# Designing a minibinder against a Brucella GGDEF domain

The binder covered a surface where a helix lies beside an exposed β-strand edge in the target, a GGDEF domain-containing protein from Brucella. This 89-residue minibinder rested its helix 3 against that helix and paired its strand 3 with the edge. All structures and effects on binding were computed, not measured, and may be mistaken.

Target sequence: MLAIDRDGIKTVNARYGHAMGDAILEATARRLTAITGDGDLVARMGGDEFLIAHCGDQQSGIRLAGAIVAAMRQPILAGGIASDVGVSIGGIWSQQKSALEELLADADALLYQVKGEGKDGLRFSAYGKR

Starting binder: MSKIERHVAKMRKEFPEKLDITLKSDTGKGVEIEFRLKKSQIHKGFTPALTNSIVAHAAEIHEDLNMAEISIRRDPKNPNIINVKFKRP

A model of the two together, with the target as the first chain:
């Protein structure tokens, strides 16, 4: 489970207007869909937040989160303006089925840690090893 | 050589012209590794390819040492640094 937040959307909206922020979020969604596989579920949870349900081991989850961070550092061209805002990711892996609410809460807590530490990165943990 | 030192040595051999790699700490609580762009690479920055390579090595370390948590993040004060931190179980 990956909880993902696009860095700096509020700043983009303030400087260039909400239409530019929306364009960046749509491009973000397209990049997430291109990076993820057919077995992955991508959901937009609100304005600047996304969730990904990825089936795999811990290494594949870390690699997916890293690929997203790497891809989001590439500029997005919208309205002739290049934007290179980053992304913050909290990831949680569980070997066994766990309550979805607990996994989401843990992924969200890891996401908030990344944002509090300066954004533009990931934290990834195994459920029950924290 | 410890497992961490072997991984660091392998990465130094893979990125001799791109990165200065420093093992900042290795304790019973965790491991911290600094990936600093060499001066010749600062104009390029951390490309997707280089970032994905760093992440791949970090994921291998995480698995090889059975780490509880991993953090991979650009240093907030220096965009030419990626910090990788591991927590031990």
């Amino acid at each position: 489970m990956l909880a993902i937040d696009r860095d700096g959307i509020k700043t983009v909206n303030a400087r260039y207007g909400h239409a530019m922020g929306d364009a960046i979020l749509e491009a973000t969604a397209r990049r997430l869909t291109a990076i993820t596989g057919d077995g992955d579920l991508v959901a937009r949870m609100g304005g600047d937040e996304f969730l990904i349900a990825h089936c795999g081991d811990q290494q594949s989850g870390i690699r997916l989160a890293g690929a997203i961070v790497a891809a989001m550092r590439q500029p997005i061209l919208a309205g002739g303006i290049a934007s290179d805002v980053g992304v913050s990711i909290g990831g949680i892996w569980s070997q066994q089925k766990s309550a979805l609410e607990e996994l989401l809460a843990d992924a969200d807590a890891l996401l908030y840690q990344v944002k509090g530490e300066g954004k533009d990165g990931l934290r990834f943990s195994a459920y029950g090893k924290r | 050589m410890s497992k961490i030192e072997r991984h660091v040595a392998k990465m130094r051999k893979e990125f001799p012209e791109k990165l200065d790699i420093t093992l900042k700490s290795d304790t019973g609580k965790g491991v911290e590794i600094e990936f600093r762009l060499k001066k010749s690479q600062i104009h390029k920055g951390f490309t997707p390819a280089l970032t994905n390579s760093i992440v791949a090595h970090a994921a291998e370390i995480h698995e090889d040492l059975n780490m509880a948590e991993i953090s991979i993040r650009r240093d907030p004060k220096n965009p030419n640094i990626i910090n990788v931190k591991f927590k031990r179980p």

Each trial made replacements in the baseline, the best design up to that point.

## Helix 3 and the binder's sheet

The first trial, K24->P in binder strand 1, left predicted binding essentially unchanged. Neither residue made steady contact with the target, which may explain why even proline, usually awkward in a strand, was tolerated. The baseline stayed.

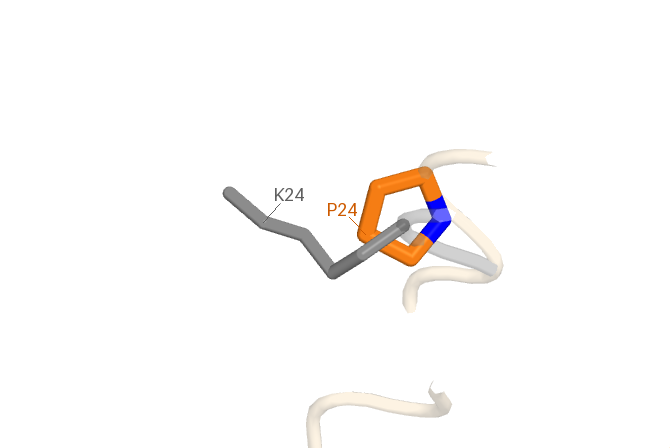
K24->P, with the old side chain gray and the new one orange; target residues, blue in the close-ups, are too distant to appear. Each close-up shows one of several predicted models, with close polar atoms joined by dashes; the text goes by what most predictions agree on, which may be fewer bonds.

Together, A59->T in helix 3 and E69->Y in strand 3 came out far behind in the prediction. The alanine had packed against target Q59 and I62, while the glutamate had formed a salt bridge with target R123 and rested on S125. The variant had no reliable modelled pose, so its contacts could not separate the two effects. Both replacements were dropped.

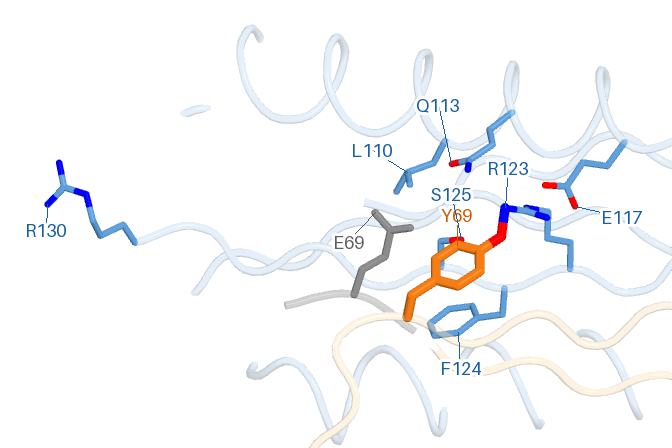
E69->Y near target R123, F124 and S125.

V55->T in helix 3 outperformed the baseline in silico and was carried forward. Threonine has nearly the shape of valine, with a hydroxyl in place of one methyl, and it packed on the same target residues, I62 and G66. The contacts did not explain the gain.

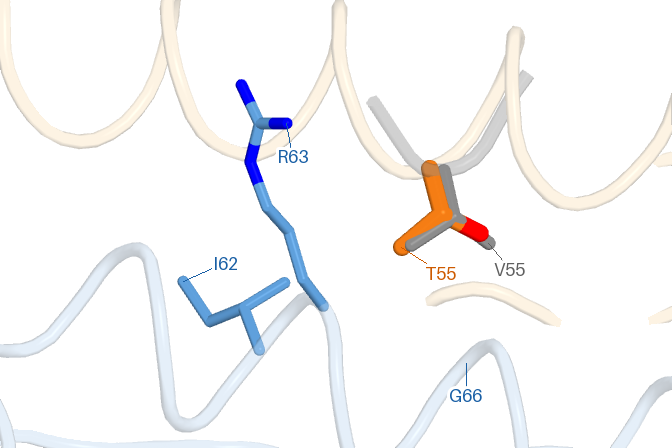
V55->T beside target I62, R63 and G66.

The pair E60->H and E69->D was predicted to impair binding and was discarded. In helix 3, histidine gave up the salt bridge to target R63 and only grazed target Q59. The shorter aspartate still paired with target R123 but no longer packed on S125, and binder A68 lost its backbone hydrogen bond to target A126. Either replacement could have been responsible.

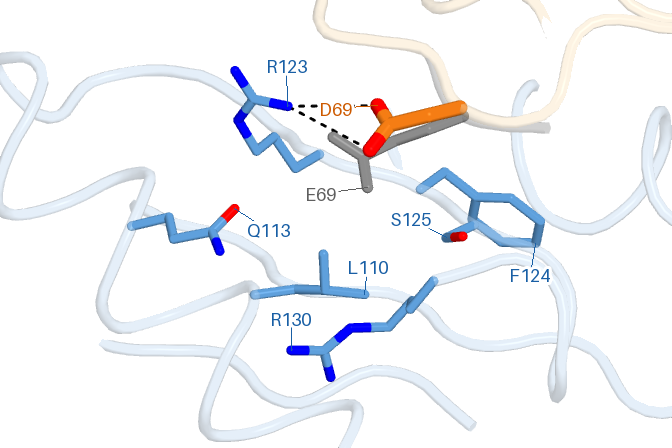
E69->D with target R123 and S125.

A56->I in helix 3 underperformed in silico and was not kept. Isoleucine packed on target R63, which alanine had only brushed, and binder T51 gained a hydrogen bond to target R73. However, the bonds from binder N66 and A68 to target K129 and A126 disappeared. The added bulk may have shifted the binder enough to loosen that end of the interface.

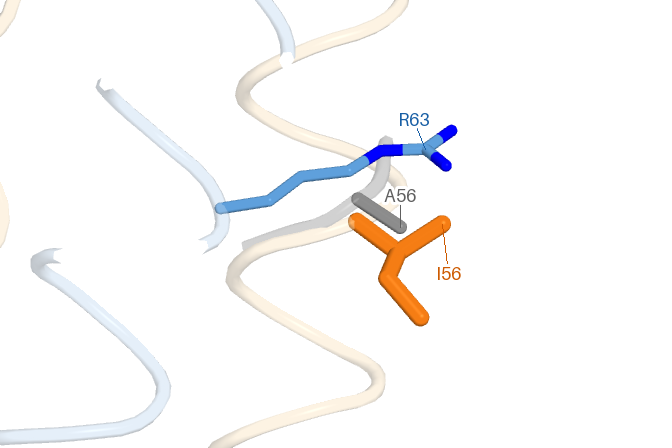
A56->I next to target R63.

## Strand 3 along the target's edge

With R73->Q in strand 3, the binder came out ahead in the prediction, giving a new baseline that also carried T55. Arginine had hydrogen-bonded to the backbone of target E117. Glutamine bonded instead to the backbones of target V114 and K119, while still packing on E117 and G121. Its shorter reach and its amide, which can both donate and accept hydrogen bonds, probably suited the backbone exposed where this target helix ends.

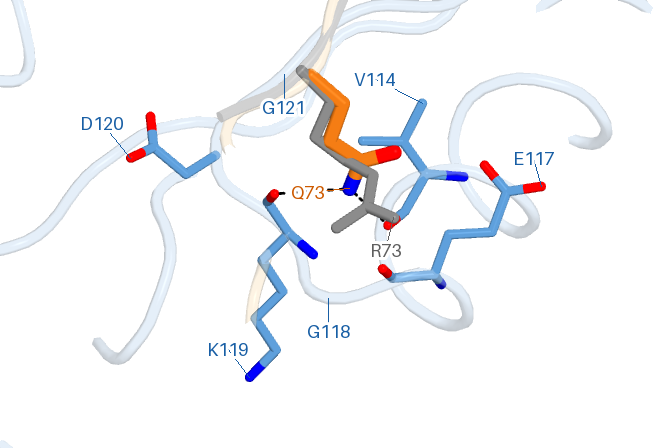
R73->Q among target V114, E117, K119 and G121.

Combining I72->Y and Q73->T in the same strand was predicted to impair binding. Tyrosine kept the backbone pairing with target L122 and added packing on V69 and G121, but threonine lost the bonds to target V114 and K119. Helix 3 gained contacts around target V69 and R73 while losing others at Q59, I62 and R63. The added packing evidently did not compensate, and neither replacement was retained.

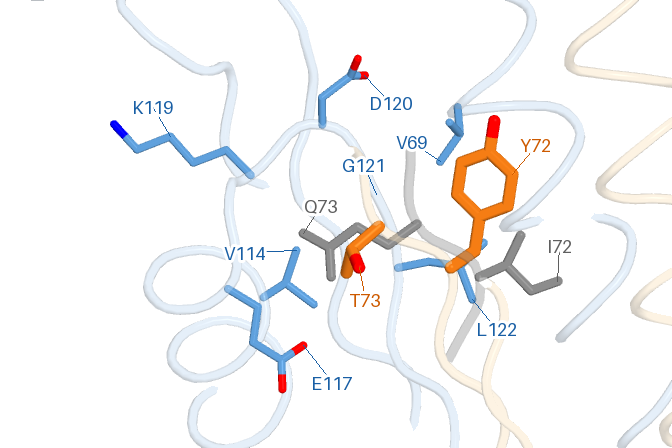
I72->Y and Q73->T with target V69, E117, G121 and L122.

R74->K, the next position along, made no clear difference in silico. Lysine preserved the salt bridge and backbone hydrogen bond with target D120, and sat just as near the like charge of target R73. Either positive side chain appeared to serve, and the baseline kept arginine.

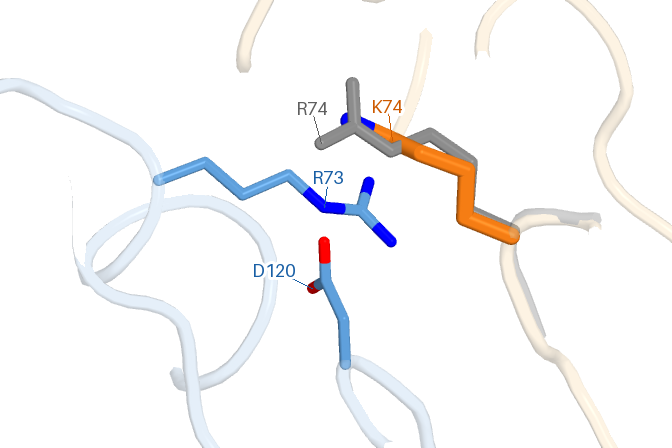
R74->K beside target R73 and D120.

The prediction was also level for S71->M in strand 3, which was set aside. Methionine packed on target R123 as serine had. Binder P76 gained contact with target G118 while binder E69 lost its packing on R123, so the longer side chain seemed merely to redistribute contacts.

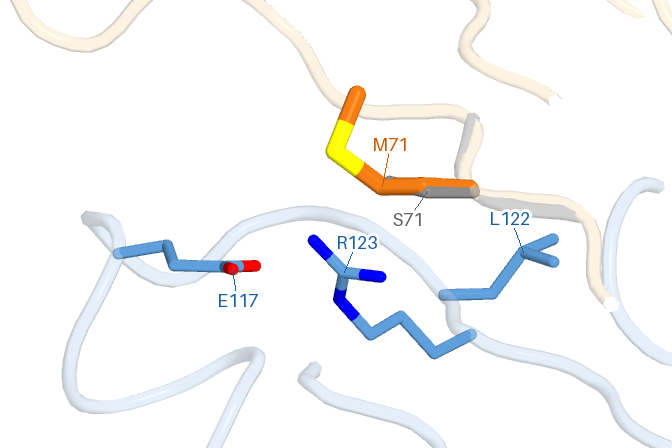
S71->M near target E117, L122 and R123.

## The polar rim and the packing beside it

E60->Q in helix 3 matched the baseline in the prediction without displacing it. The neutral amide traded the salt bridge with target R63 for a hydrogen bond to target Q59, apparently an even exchange.

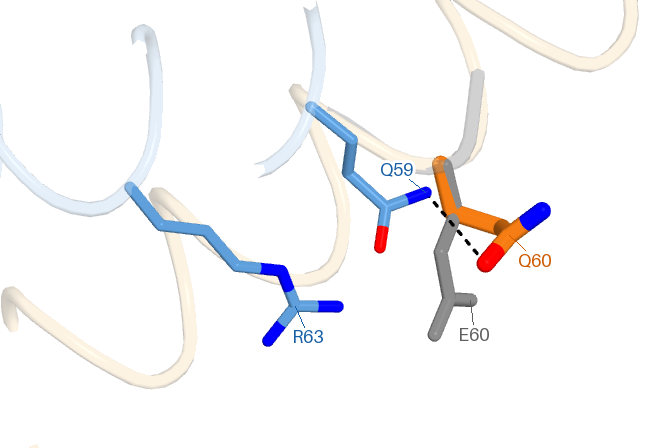
E60->Q with target Q59 and R63.

At the same position, E60->M again had little predicted effect and was not adopted. Methionine made only glancing contact with target Q59 and R63, with no polar bond in place of the salt bridge. That bridge thus seemed dispensable, as solvent-exposed ones often are, which pointed to E69->D as the likelier liability in the earlier pair with E60->H.

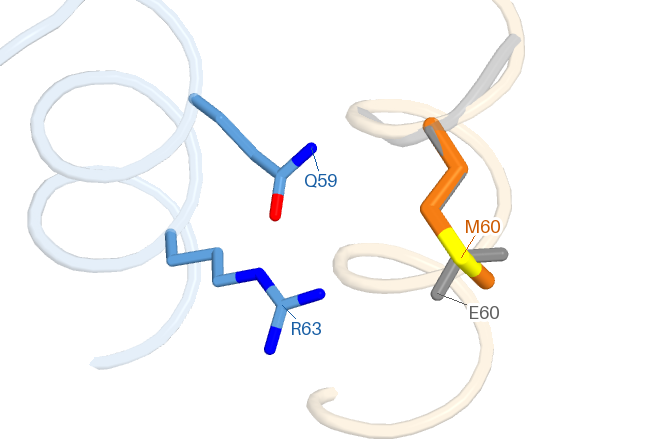
E60->M with target Q59 and R63.

E69->N, together with K87->Y in strand 4, came out behind in the prediction and was dropped. Tyrosine removed a positive charge near target R123, then packed and hydrogen-bonded against that arginine. Asparagine, however, lost the salt bridge to R123 and lay only loosely against the target strand. This loss plausibly outweighed the new contacts, though neither replacement was tested alone.

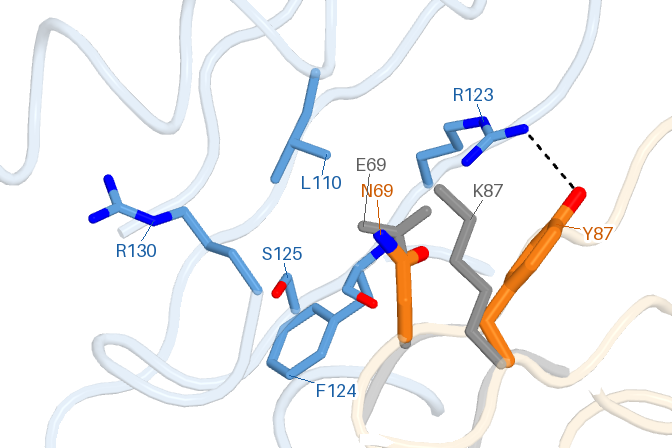
E69->N and K87->Y around target R123, F124 and S125.

I70->T in strand 3 performed about as well as the baseline in silico, so isoleucine stayed. Threonine lost the packing on target I62 and F124 but kept the backbone pairing with F124. New hydrogen bonds from binder T51 and H62 to target R73 and Q58, respectively, may have offset the loss.

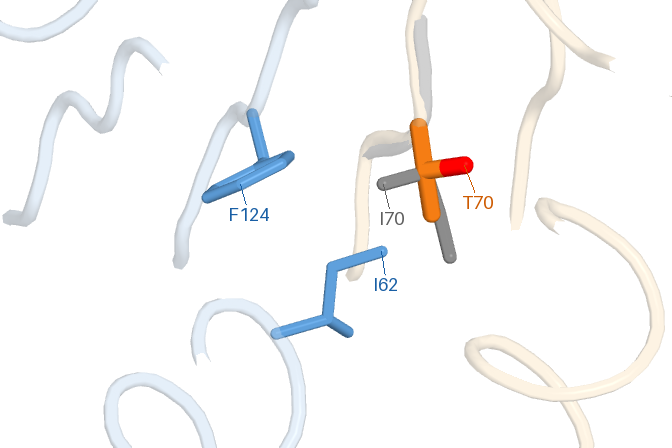
I70->T facing target I62 and F124.

Q73->Y was predicted to impair binding severely and was rejected. The hydrogen bonds to the backbones of target V114 and K119 vanished, and the ring merely skimmed target E117, K119, D120 and G121. As the only replacement in this trial, it suggested that the site depended on a well-placed polar group, which a bulky, rigid ring could not supply.

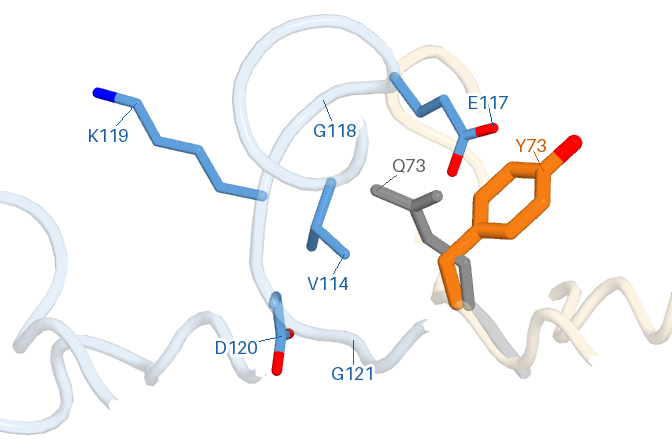
Q73->Y near target V114, E117, K119 and G121.

For A59->R in helix 3, predicted binding hardly moved, and the baseline stood. Arginine hydrogen-bonded to target Q59, including its backbone, and packed on target I62 and R63. Meanwhile binder T55, E60 and E63 lost contacts with those same residues, so gains and losses appeared to cancel. A long, flexible side chain could evidently be accommodated here.

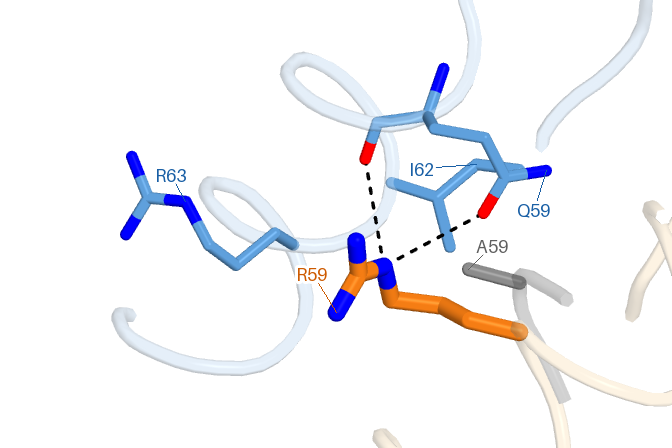
A59->R beside target Q59, I62 and R63.

The double replacement E63->G and E69->A underperformed in silico and was discarded. Glycine, which also tends to destabilize helices, removed the hydrogen bond from helix 3 to target Q59. Alanine lost the salt bridge and packing with target R123, and the bonds from binder N66 and A68 to target K129 and A126 went too. The cost could not be divided between the replacements.

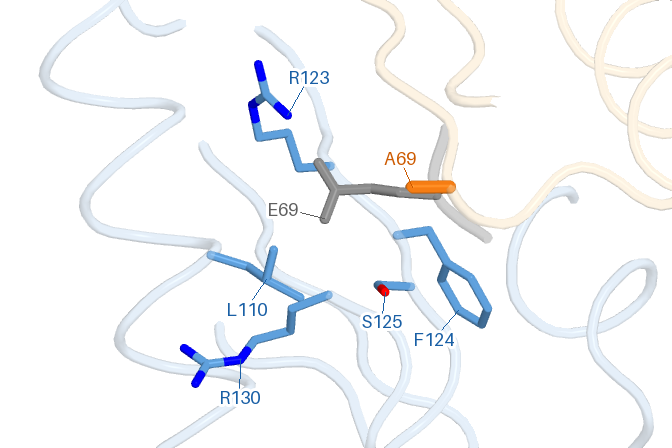
E69->A near target R123, F124 and S125.

## The helix face and the strand ends

H62->Y in helix 3 and K87->R in strand 4 together came out ahead in the prediction, and both entered the baseline. Tyrosine kept the packing on target Q58 and I62 and added a hydrogen bond to Q58. Whereas lysine had sat near the like charge of target R123, arginine bonded to the backbone of target K129. Either change could have helped, and together they appeared to outweigh the loss of binder A68's bond to target A126 and binder E69's packing on R123.

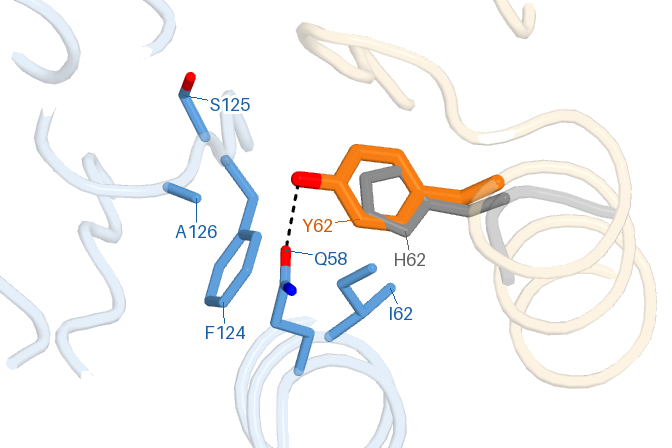
H62->Y with target Q58, I62 and F124.

Restoring valine through T55->V, alongside Q73->F, was predicted to impair binding, and the baseline was retained. Valine packed on target I62 and G66 just as threonine had. Phenylalanine, with no polar side-chain group, lost the bonds to target V114 and K119 and only brushed D120 and G121. Earlier single replacements suggested that both contributed.

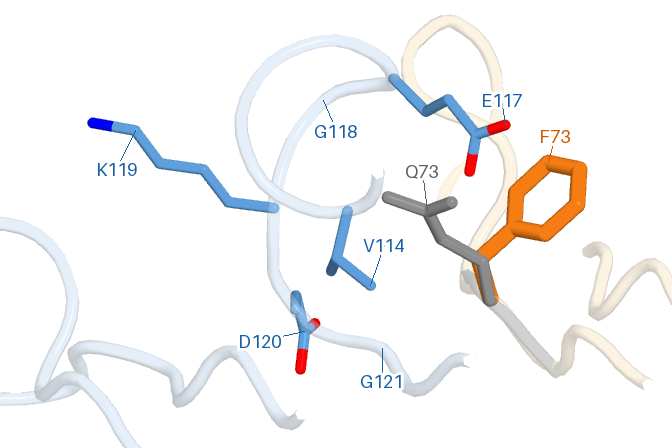
Q73->F near target V114, K119, D120 and G121.

A56->W with Q73->D underperformed badly in silico and was dropped. Tryptophan packed on target R63, adding bulk where isoleucine had already fared poorly. Aspartate lost glutamine's backbone bonds and placed a negative charge near target E117, probably causing repulsion. Both were plausible liabilities, despite some added packing elsewhere.

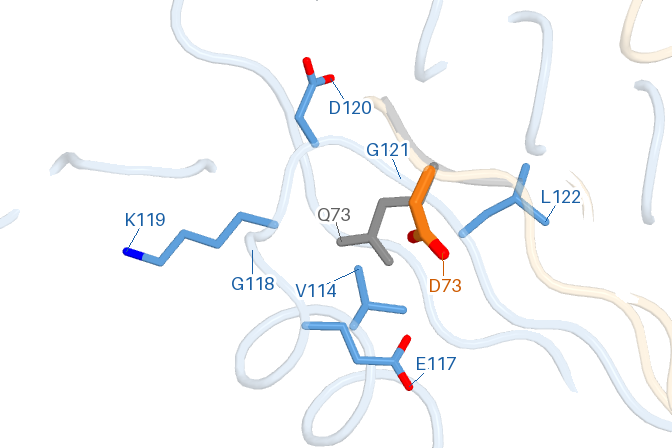
Q73->D near target V114, E117, K119 and D120.

## What the target favors

The best design carried V55->T, H62->Y, R73->Q and K87->R, and came out far ahead of the start in the prediction, with a confidently modelled interface.

Final binder: MSKIERHVAKMRKEFPEKLDITLKSDTGKGVEIEFRLKKSQIHKGFTPALTNSITAHAAEIYEDLNMAEISIQRDPKNPNIINVKFRRP

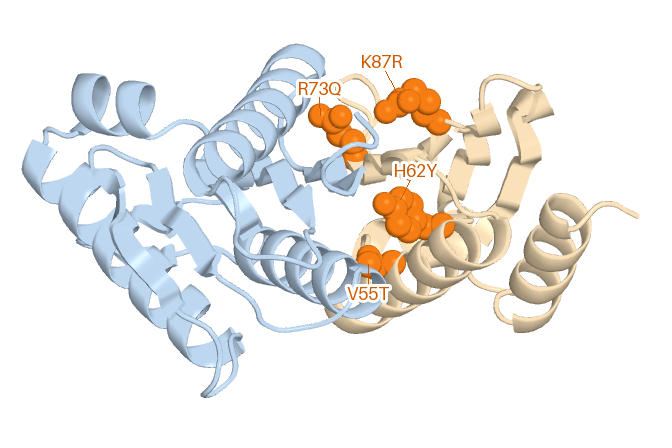
The final complex, with the target pale blue, the binder pale orange and side chains that differ from the start as orange spheres.

The predictions favored a binder that paired positions 70, 72 and 74 with the backbones of target F124, L122 and D120, with polar side chains anchoring both ends of that strand. Binder position 73 did best with glutamine, bonding to the backbones of target V114 and K119. Position 69 appeared to want glutamate against target R123 and S125: every variant that replaced it fell behind, although each carried a second replacement. At position 74, either arginine or lysine served opposite target D120.

On the helix face, the predictions favored threonine at binder position 55, against target I62 and G66, and a small residue at 56. Tyrosine at 62, bonding to target Q58, was favored in combination with arginine at 87, reaching the backbone of target K129. Binder positions 59, 60, 70 and 71 tolerated the single replacements tried. The changes to avoid were bulk at 56, an aromatic ring or probably a negative charge at 73, and extra packing bought at the expense of the polar anchors.